Client: My target is a phage replisome organiser N-terminal domain-containing protein, possibly just one domain of it: MSDNRKYYYLKLKESYFDDDAIVLLESMQDGMLYSNILLKLYLKSLKYGGTLQLDENIPYTAQMIATITRQQVGTVERALQIFMKLGLVEPLDNGALYMSNIELFIGQSSTEGERKRRARMKISEHG

The starting binder is this nanobody: QVQLVESGGGSVQAGGSLRLSCAASGRTRSIFALAWFRQAPGKERENVAVIRVLSDRTYYAESVKGRFTISRDNAKNTVYLQMNSLKPEDTAVYYCAAGLDYSDNPAGPGAYDYWGQGTQVTVSS

A model of the two together, with the target as the first chain:
């Protein structure tokens, strides 16, 4: 009666690993580890539409990300820096991290989805 | 470009407390680490404490562990150093520093790209 659960999933194209950012990421020392972290972050961001947060008010810290990805926090800090430099993750004004390309994996390629993505990118540019 | 301005320095008796503040402005979203260093007369600048922005992990020099606490207020772009149980050997100019890149050696001054002008702390016996 009270089972209102939603199941979220990623829609990955067969060409996902051929994307230039993913190829560059995986070519680095420890790059396969970073690629694993990235996929886990995509999955953890789904509940809040690409935003990495515990709830509406509590952004994930790198320590929380290390816990949920089962990695050392130093590894996560390095990975996040690389993701930001590659344009895969961006910080929002409230301190949360946003998965920049999430809308490509949830099937939102409509004009509305494009407007939402661009609005979030503009907020992050005002750093 | 990141600008750092320290405040809160002054004179205090041994056993006393001071709280230093460092206000960051400019492109503060680029900061990955904030730190306090100090330099006593005739000595080299040494790390006191570090905070990593993405994790809030902290590191302390052995000489200050248990007495000093580094913290930050993200909303105000401010990092703090709470200094308790002050000793005459804590007398120094204290510098705030900001690093833009990840470093495995966050205690090294080479990890930091921007520095404040410093604030004097004097602890009398």
């Amino acid at each position: 009666m009270s089972d209102n659960r939603k199941y979220y999933y990623l829609k990955l194209k067969e060409s996902y690993f051929d994307d230039d950012a993913i190829v560059l990421l995986e070519s680095m020392q420890d790059g396969m580890l970073y690629s694993n972290i990235l996929l886990k972050l995509y999955l953890k961001s789904l509940k809040y539409g690409g935003t990495l947060q515990l709830d509406e008010n509590i952004p994930y810290t790198a320590q929380m990300i290390a816990t949920i990805t089962r990695q050392q926090v130093g590894t996560v800090e390095r990975a996040l820096q690389i993701f930001m430099k590659l344009g895969l993750v961006e910080p929002l004004d409230n301190g949360a991290l946003y998965m920049s390309n999430i809308e490509l994996f949830i099937g939102q390629s409509s004009t509305e989805g494009e407007r939402k993505r661009r609005a979030r990118m503009k907020i992050s540019e005002h750093g | 470009q990141v600008q750092l301005v320290e405040s809160g320095g002054g004179s205090v008796q041994a056993g006393g407390s001071l709280r230093l503040s460092c206000a960051a402005s400019g492109r503060t979203r680029s900061i990955f680490a904030l730190a306090w260093f100090r330099q006593a007369p005739g000595k080299e600048r040494e790390n006191v404490a570090v905070i990593r922005v993405l994790s809030d992990r902290t590191y302390y020099a052995e000489s200050v562990k248990g007495r000093f606490t580094i913290s930050r207020d993200n909303a105000k772009n401010t990092v703090y150093l709470q200094m308790n149980s002050l000793k005459p050997e804590d007398t120094a100019v204290y510098y705030c520093a900001a690093g833009l890149d990840y470093s495995d050696n966050p205690a090294g001054p080479g990890a930091y790209d921007y520095w404040g002008q410093g604030t004097q702390v004097t602890v009398s016996s």

How does it sit on the target?

Consultant: It has no reliably predicted position. All structures and outcomes here come from computation, not from measured affinities. Residues are numbered sequentially along each chain, without an antibody numbering scheme.

Client: What does L54F+S55N do in the binder's CDR2?

Consultant: With the starting pose unresolved, neither old residue has contacts to describe. The candidate scores below the starting design and also lacks a dependable pose, so contacts cannot explain the difference. Both mutations are dropped.

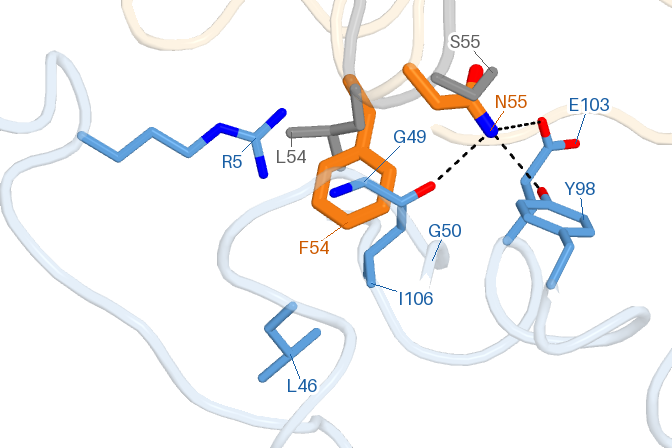
L54F+S55N near target L46, Y98, E103 and I106, with the old binder overlaid on the new pose; old side chains are gray, new ones orange and target residues blue. These views use one predicted model apiece and draw its polar contacts as dashes; the text follows the consensus of the predictions, so the two can differ.

Client: And S30F, in CDR1?

Consultant: Binder S30 likewise has no assignable partner. The mutation is predicted to improve binding, and this candidate becomes the current lead. A defined pose emerges, with F30 against target P91. An aromatic ring on proline may supply a nonpolar foothold that serine cannot.

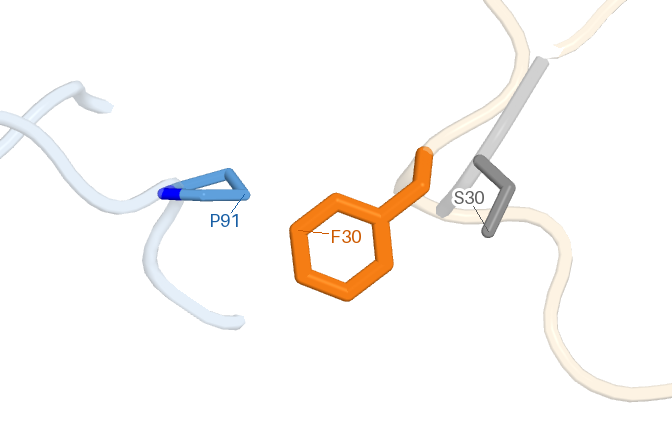
S30F beside target P91.

Client: What about L54Q on that design?

Consultant: Binder L54 rests against target L80 and makes a backbone-to-backbone hydrogen bond with target A62. The change is predicted to be severely damaging and is discarded. The pose becomes uncertain, perhaps because a polar amide is a poor neighbor for the target's leucine.

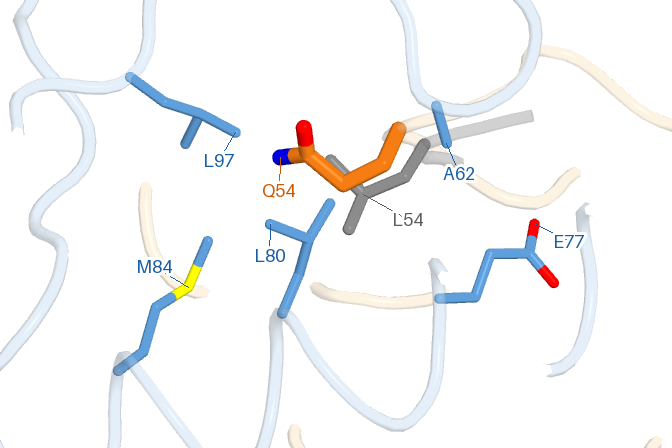
L54Q with target A62, E77, L80, M84 and L97.

Client: How does Y102I fare in CDR3?

Consultant: Binder Y102 lies along target E77, R78 and Q81, with its backbone hydrogen-bonded to Q81. Isoleucine is favored by the calculation and joins the current lead.

It keeps those contacts while its surroundings shift. Binder L54 and S55 now meet target E77, and the backbone bond from binder L100 moves from target Q81 to K85. Binder R29 loses a salt bridge to target D93, and F30 leaves target P91. The smaller side chain may let the loops settle differently against this helix.

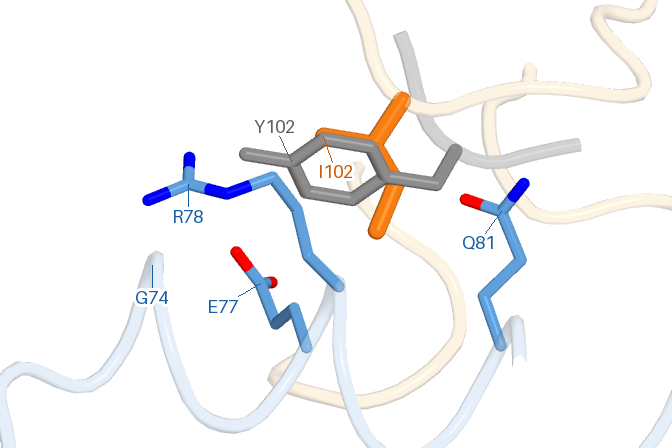
Y102I with target G74, E77, R78 and Q81.

Client: Suppose we make L54I+L100I+D101W.

Consultant: Binder L54 touches target E77 and L80. Target K85 takes a backbone hydrogen bond from binder L100 and a salt bridge from D101. The combination is predicted to impair binding greatly, so the current lead stands. No trustworthy pose remains. Replacing the lysine's charged partner with a bulky indole is a plausible cause, but the three mutations cannot be separated.

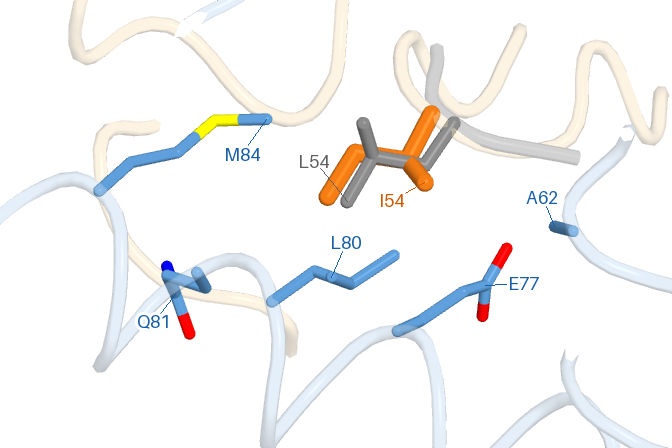
The L54I site with target A62, E77, L80, Q81 and M84.

Client: What happens with F32Y in CDR1?

Consultant: Binder F32 sits against target Q81 and M84. Tyrosine is disfavored by the calculation and is not kept. Its ring contacts target E77 and Q81, leaving M84. The backbone bond of binder L100 returns from target K85 to Q81, and binder R29 bonds to the backbone of target P91. In this setting, the hydroxyl may push the ring off a useful nonpolar contact.

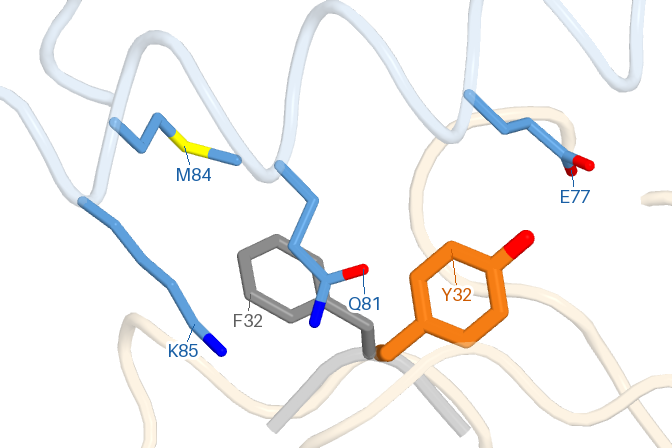
F32Y with target E77, Q81, M84 and K85.

Client: And F32Y+S55R+D101Q together?

Consultant: Besides binder F32 on target Q81 and M84, this alters S55, which touches and hydrogen-bonds to target E77, and D101, which pairs with target K85. The candidate scores far below the current lead and is set aside. Its placement is unresolved. It removes the salt bridge's acid and enlarges a small interface residue, and either might add to the cost of F32Y.

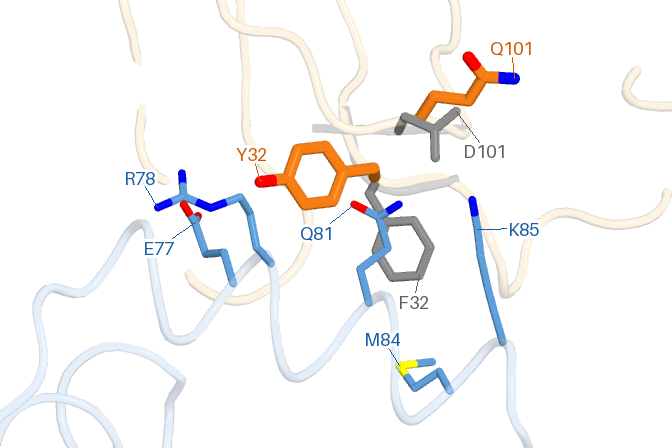
F32Y and D101Q overlaid on the earlier pose, with target E77, R78, Q81, M84 and K85.

Client: What does I102M do?

Consultant: Binder I102 contacts target E77, R78 and Q81, with a backbone bond to Q81. Methionine is predicted to be deleterious, so isoleucine stays. M102 keeps the same partners, but binder L100 loses its backbone bond to target K85. A flexible, unbranched chain may brace the loop less well.

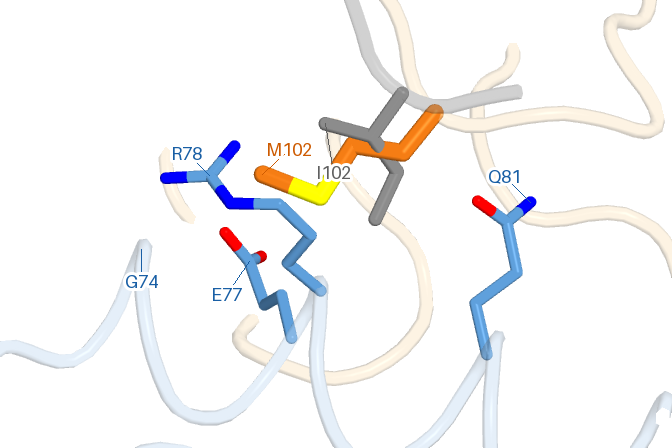
I102M with target G74, E77, R78 and Q81.

Client: How about S55Y?

Consultant: Binder S55 nestles against target E77 and hydrogen-bonds to it. The mutation is predicted to be highly damaging and is left out. The binder no longer has a well-defined pose. Tyrosine retains a hydroxyl but carries it much farther out, on a ring that probably does not fit here.

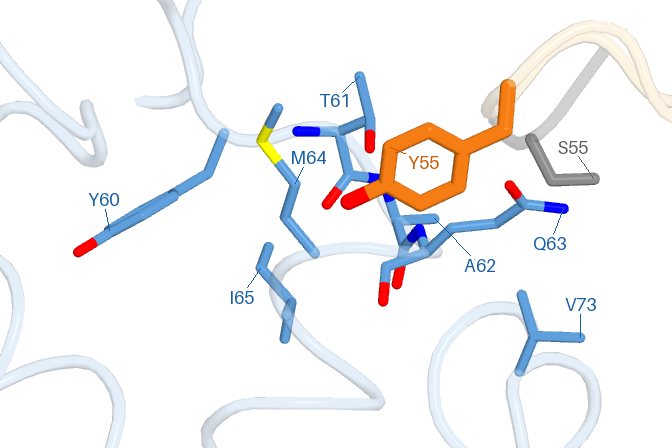
S55Y overlaid on the earlier pose, with target Y60 through I65 and V73.

Client: What of R29T in CDR1?

Consultant: Binder R29 only grazes target M84, V89, E90, S124 and G127. Threonine is predicted to be beneficial and enters the current lead. It settles against target P91. A short side chain with one definite contact may cost less to hold in place than a long, charged one with no firm partner.

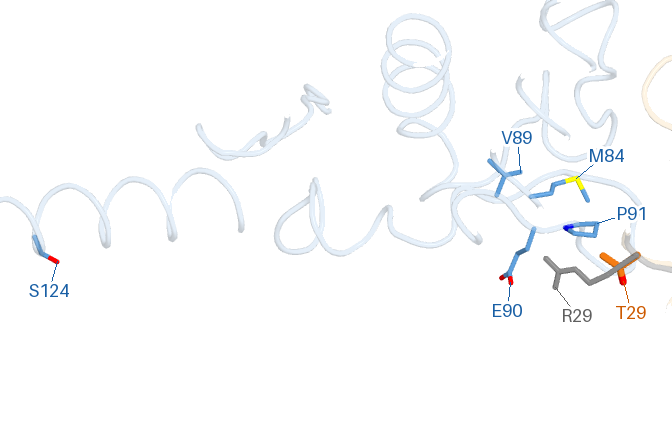
R29T with target M84, V89, E90, P91 and S124.

Client: How does F32Y behave with T29 in the binder?

Consultant: Binder F32 still lies on target Q81 and M84. This candidate is strongly disfavored by the calculation, and phenylalanine stays. Y32 touches only target Q81, binder F30 loses contact with target K85, and binder L100 gains a backbone bond to target Q81. Again the ring leaves the methionine, which may be costly in this arrangement.

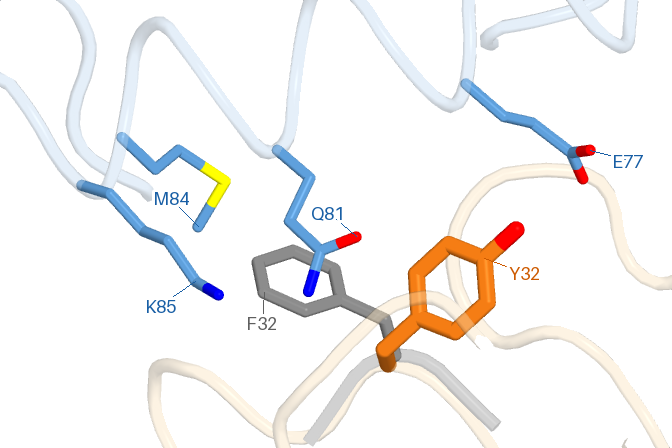
F32Y in the T29 binder, with target E77, Q81, M84 and K85.

Client: What about R52I+L100E+D104Y?

Consultant: Binder R52, in CDR2, lies against target E77 and forms a salt bridge with it. In CDR3, L100 bonds through its backbone to target K85, and D104 makes a salt bridge with target R78. The set is predicted to be advantageous, and all three carry forward.

Binder I52 still touches target E77, and the E100 backbone bonds to target Q81 and K85. Binder Y104 lies against target Q29, D30 and R78, hydrogen-bonding to the Q29 backbone, D30 and Y34. Binder F30 gains a backbone bond to target Q81, while F32 moves off target M84 to reach E77 and R78. Binder T29 leaves target P91, and L54 loses its bond to target A62.

The tyrosine's new patch may outweigh the lost salt bridges, though no single mutation can be credited.

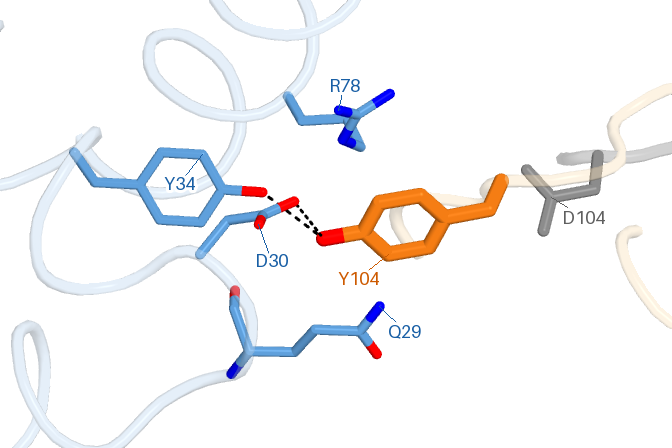
The D104Y site with target Q29, D30, Y34 and R78.

Client: And F30Y+I102V+Y104H?

Consultant: Binder F30 touches target M84 and K85 and bonds through its backbone to Q81. Binder I102 contacts target R78, Q81 and I82, and Y104 holds the patch just described. The candidate scores below the current lead and is not adopted.

Y30 and V102 keep their partners, but H104 has no persistent target contact. The E100 backbone bond to target Q81 and the D101 salt bridge to target K85 also disappear. Histidine may be too short to span the patch, although the other mutations could contribute.

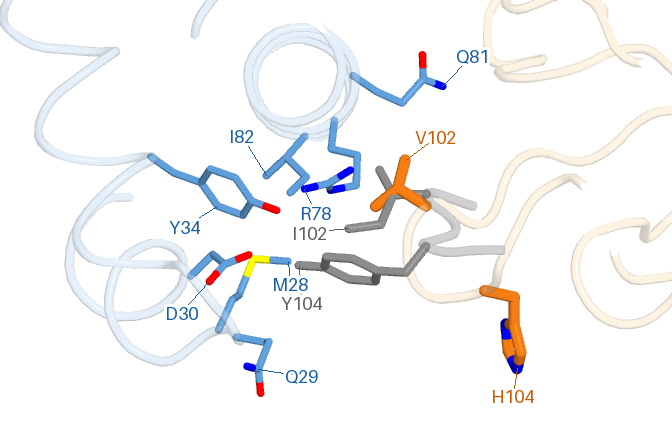
I102V and Y104H with target M28, Q29, D30, Y34, R78, Q81 and I82.

Client: What does F32Y+L54I give?

Consultant: Binder F32 now contacts target E77, R78 and Q81, while L54 touches target L80 and Q81. The pair is predicted to improve binding and becomes part of the current lead. Y32 keeps the ring's partners, and I54 shifts to target E77.

Both mutations appeared in disfavored candidates, so context matters. Since the ring has already left target M84, the hydroxyl may no longer cost that contact. The contacts do not clearly explain the gain or show which mutation supplies it.

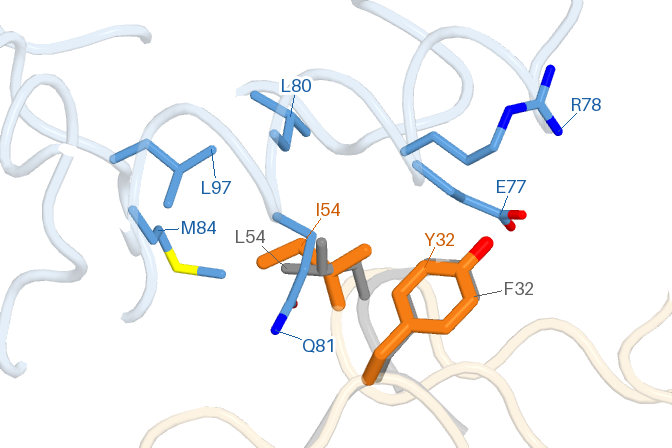
F32Y+L54I with target E77, R78, L80, Q81, M84 and L97.

Client: What happens with I102Y, the starting residue?

Consultant: Binder I102 fits against target R78, Q81 and I82. The reversal is predicted to impair binding sharply and is dropped. Y102 touches only target R78, and binder Y32 loses that arginine. Binder Y104 loses its bond to the target Q29 backbone and its close fit against D30. The larger ring probably displaces its neighbors.

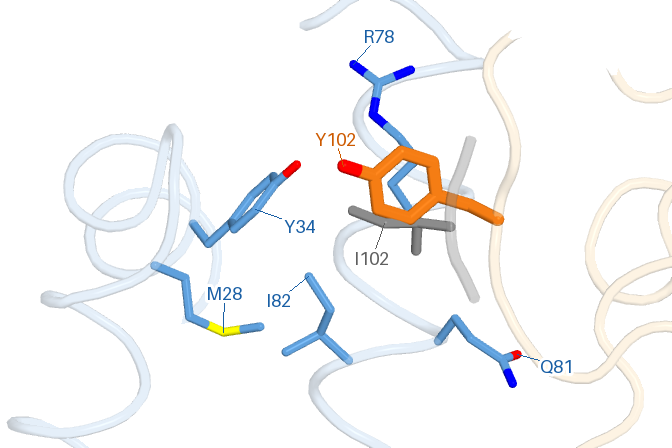
I102Y with target M28, Y34, R78, Q81 and I82.

Client: And Y104M?

Consultant: Binder Y104 lies on target Q29, D30 and R78, with hydrogen bonds to Q29, D30 and Y34. Methionine scores far below it, so tyrosine stays. M104 finds no lasting partner, and binder D101 loses its salt bridge to target K85. This lone mutation suggests that the ring and hydroxyl anchor CDR3 in a way a flexible nonpolar chain cannot.

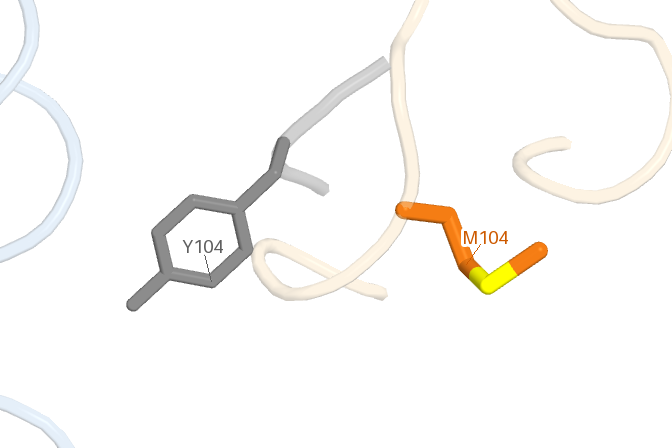
Y104M, with the old binder overlaid on the new pose.

Client: Which design is best overall?

Consultant: The one carrying R29T+S30F+F32Y+R52I+L54I+L100E+Y102I+D104Y. It scores far above the start and has a confidently predicted interface. Its sequence is: QVQLVESGGGSVQAGGSLRLSCAASGRTTFIYALAWFRQAPGKERENVAVIIVISDRTYYAESVKGRFTISRDNAKNTVYLQMNSLKPEDTAVYYCAAGEDISYNPAGPGAYDYWGQGTQVTVSS

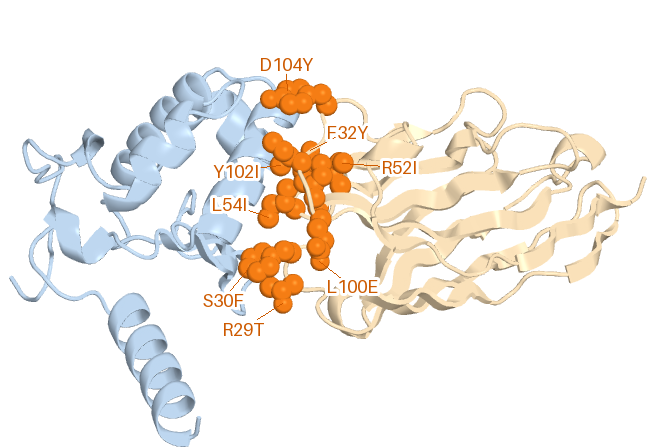
The final complex, with the target pale blue, the binder pale orange and side chains that differ from the start as orange spheres.

Client: So what does this target want from a binder?

Consultant: The predictions favor covering the target's helical face from V73 to K85 and reaching the loop at Q29 and D30.

In CDR3, they favor tyrosine at 104 for that loop and target Y34, and compact, branched isoleucine at 102 against target R78, Q81 and I82. Acidic D101 pairs with target K85, as does the backbone of binder E100.

In CDR1, aromatic F30 covers target M84 and K85, and Y32 lies along target E77, R78 and Q81. In CDR2, nonpolar I52 and I54 and small, hydrogen-bonding S55 surround target E77, while binder R57 supplies its salt bridge and touches target V73.

The predictions disfavor glutamine at binder 54, bulk at 55, tyrosine or methionine at 102, and methionine at 104. Replacing D101 also looks risky, though it only changes alongside other mutations. Tyrosine at 32 is favored only in the later setting with I54, so it should not be transplanted alone.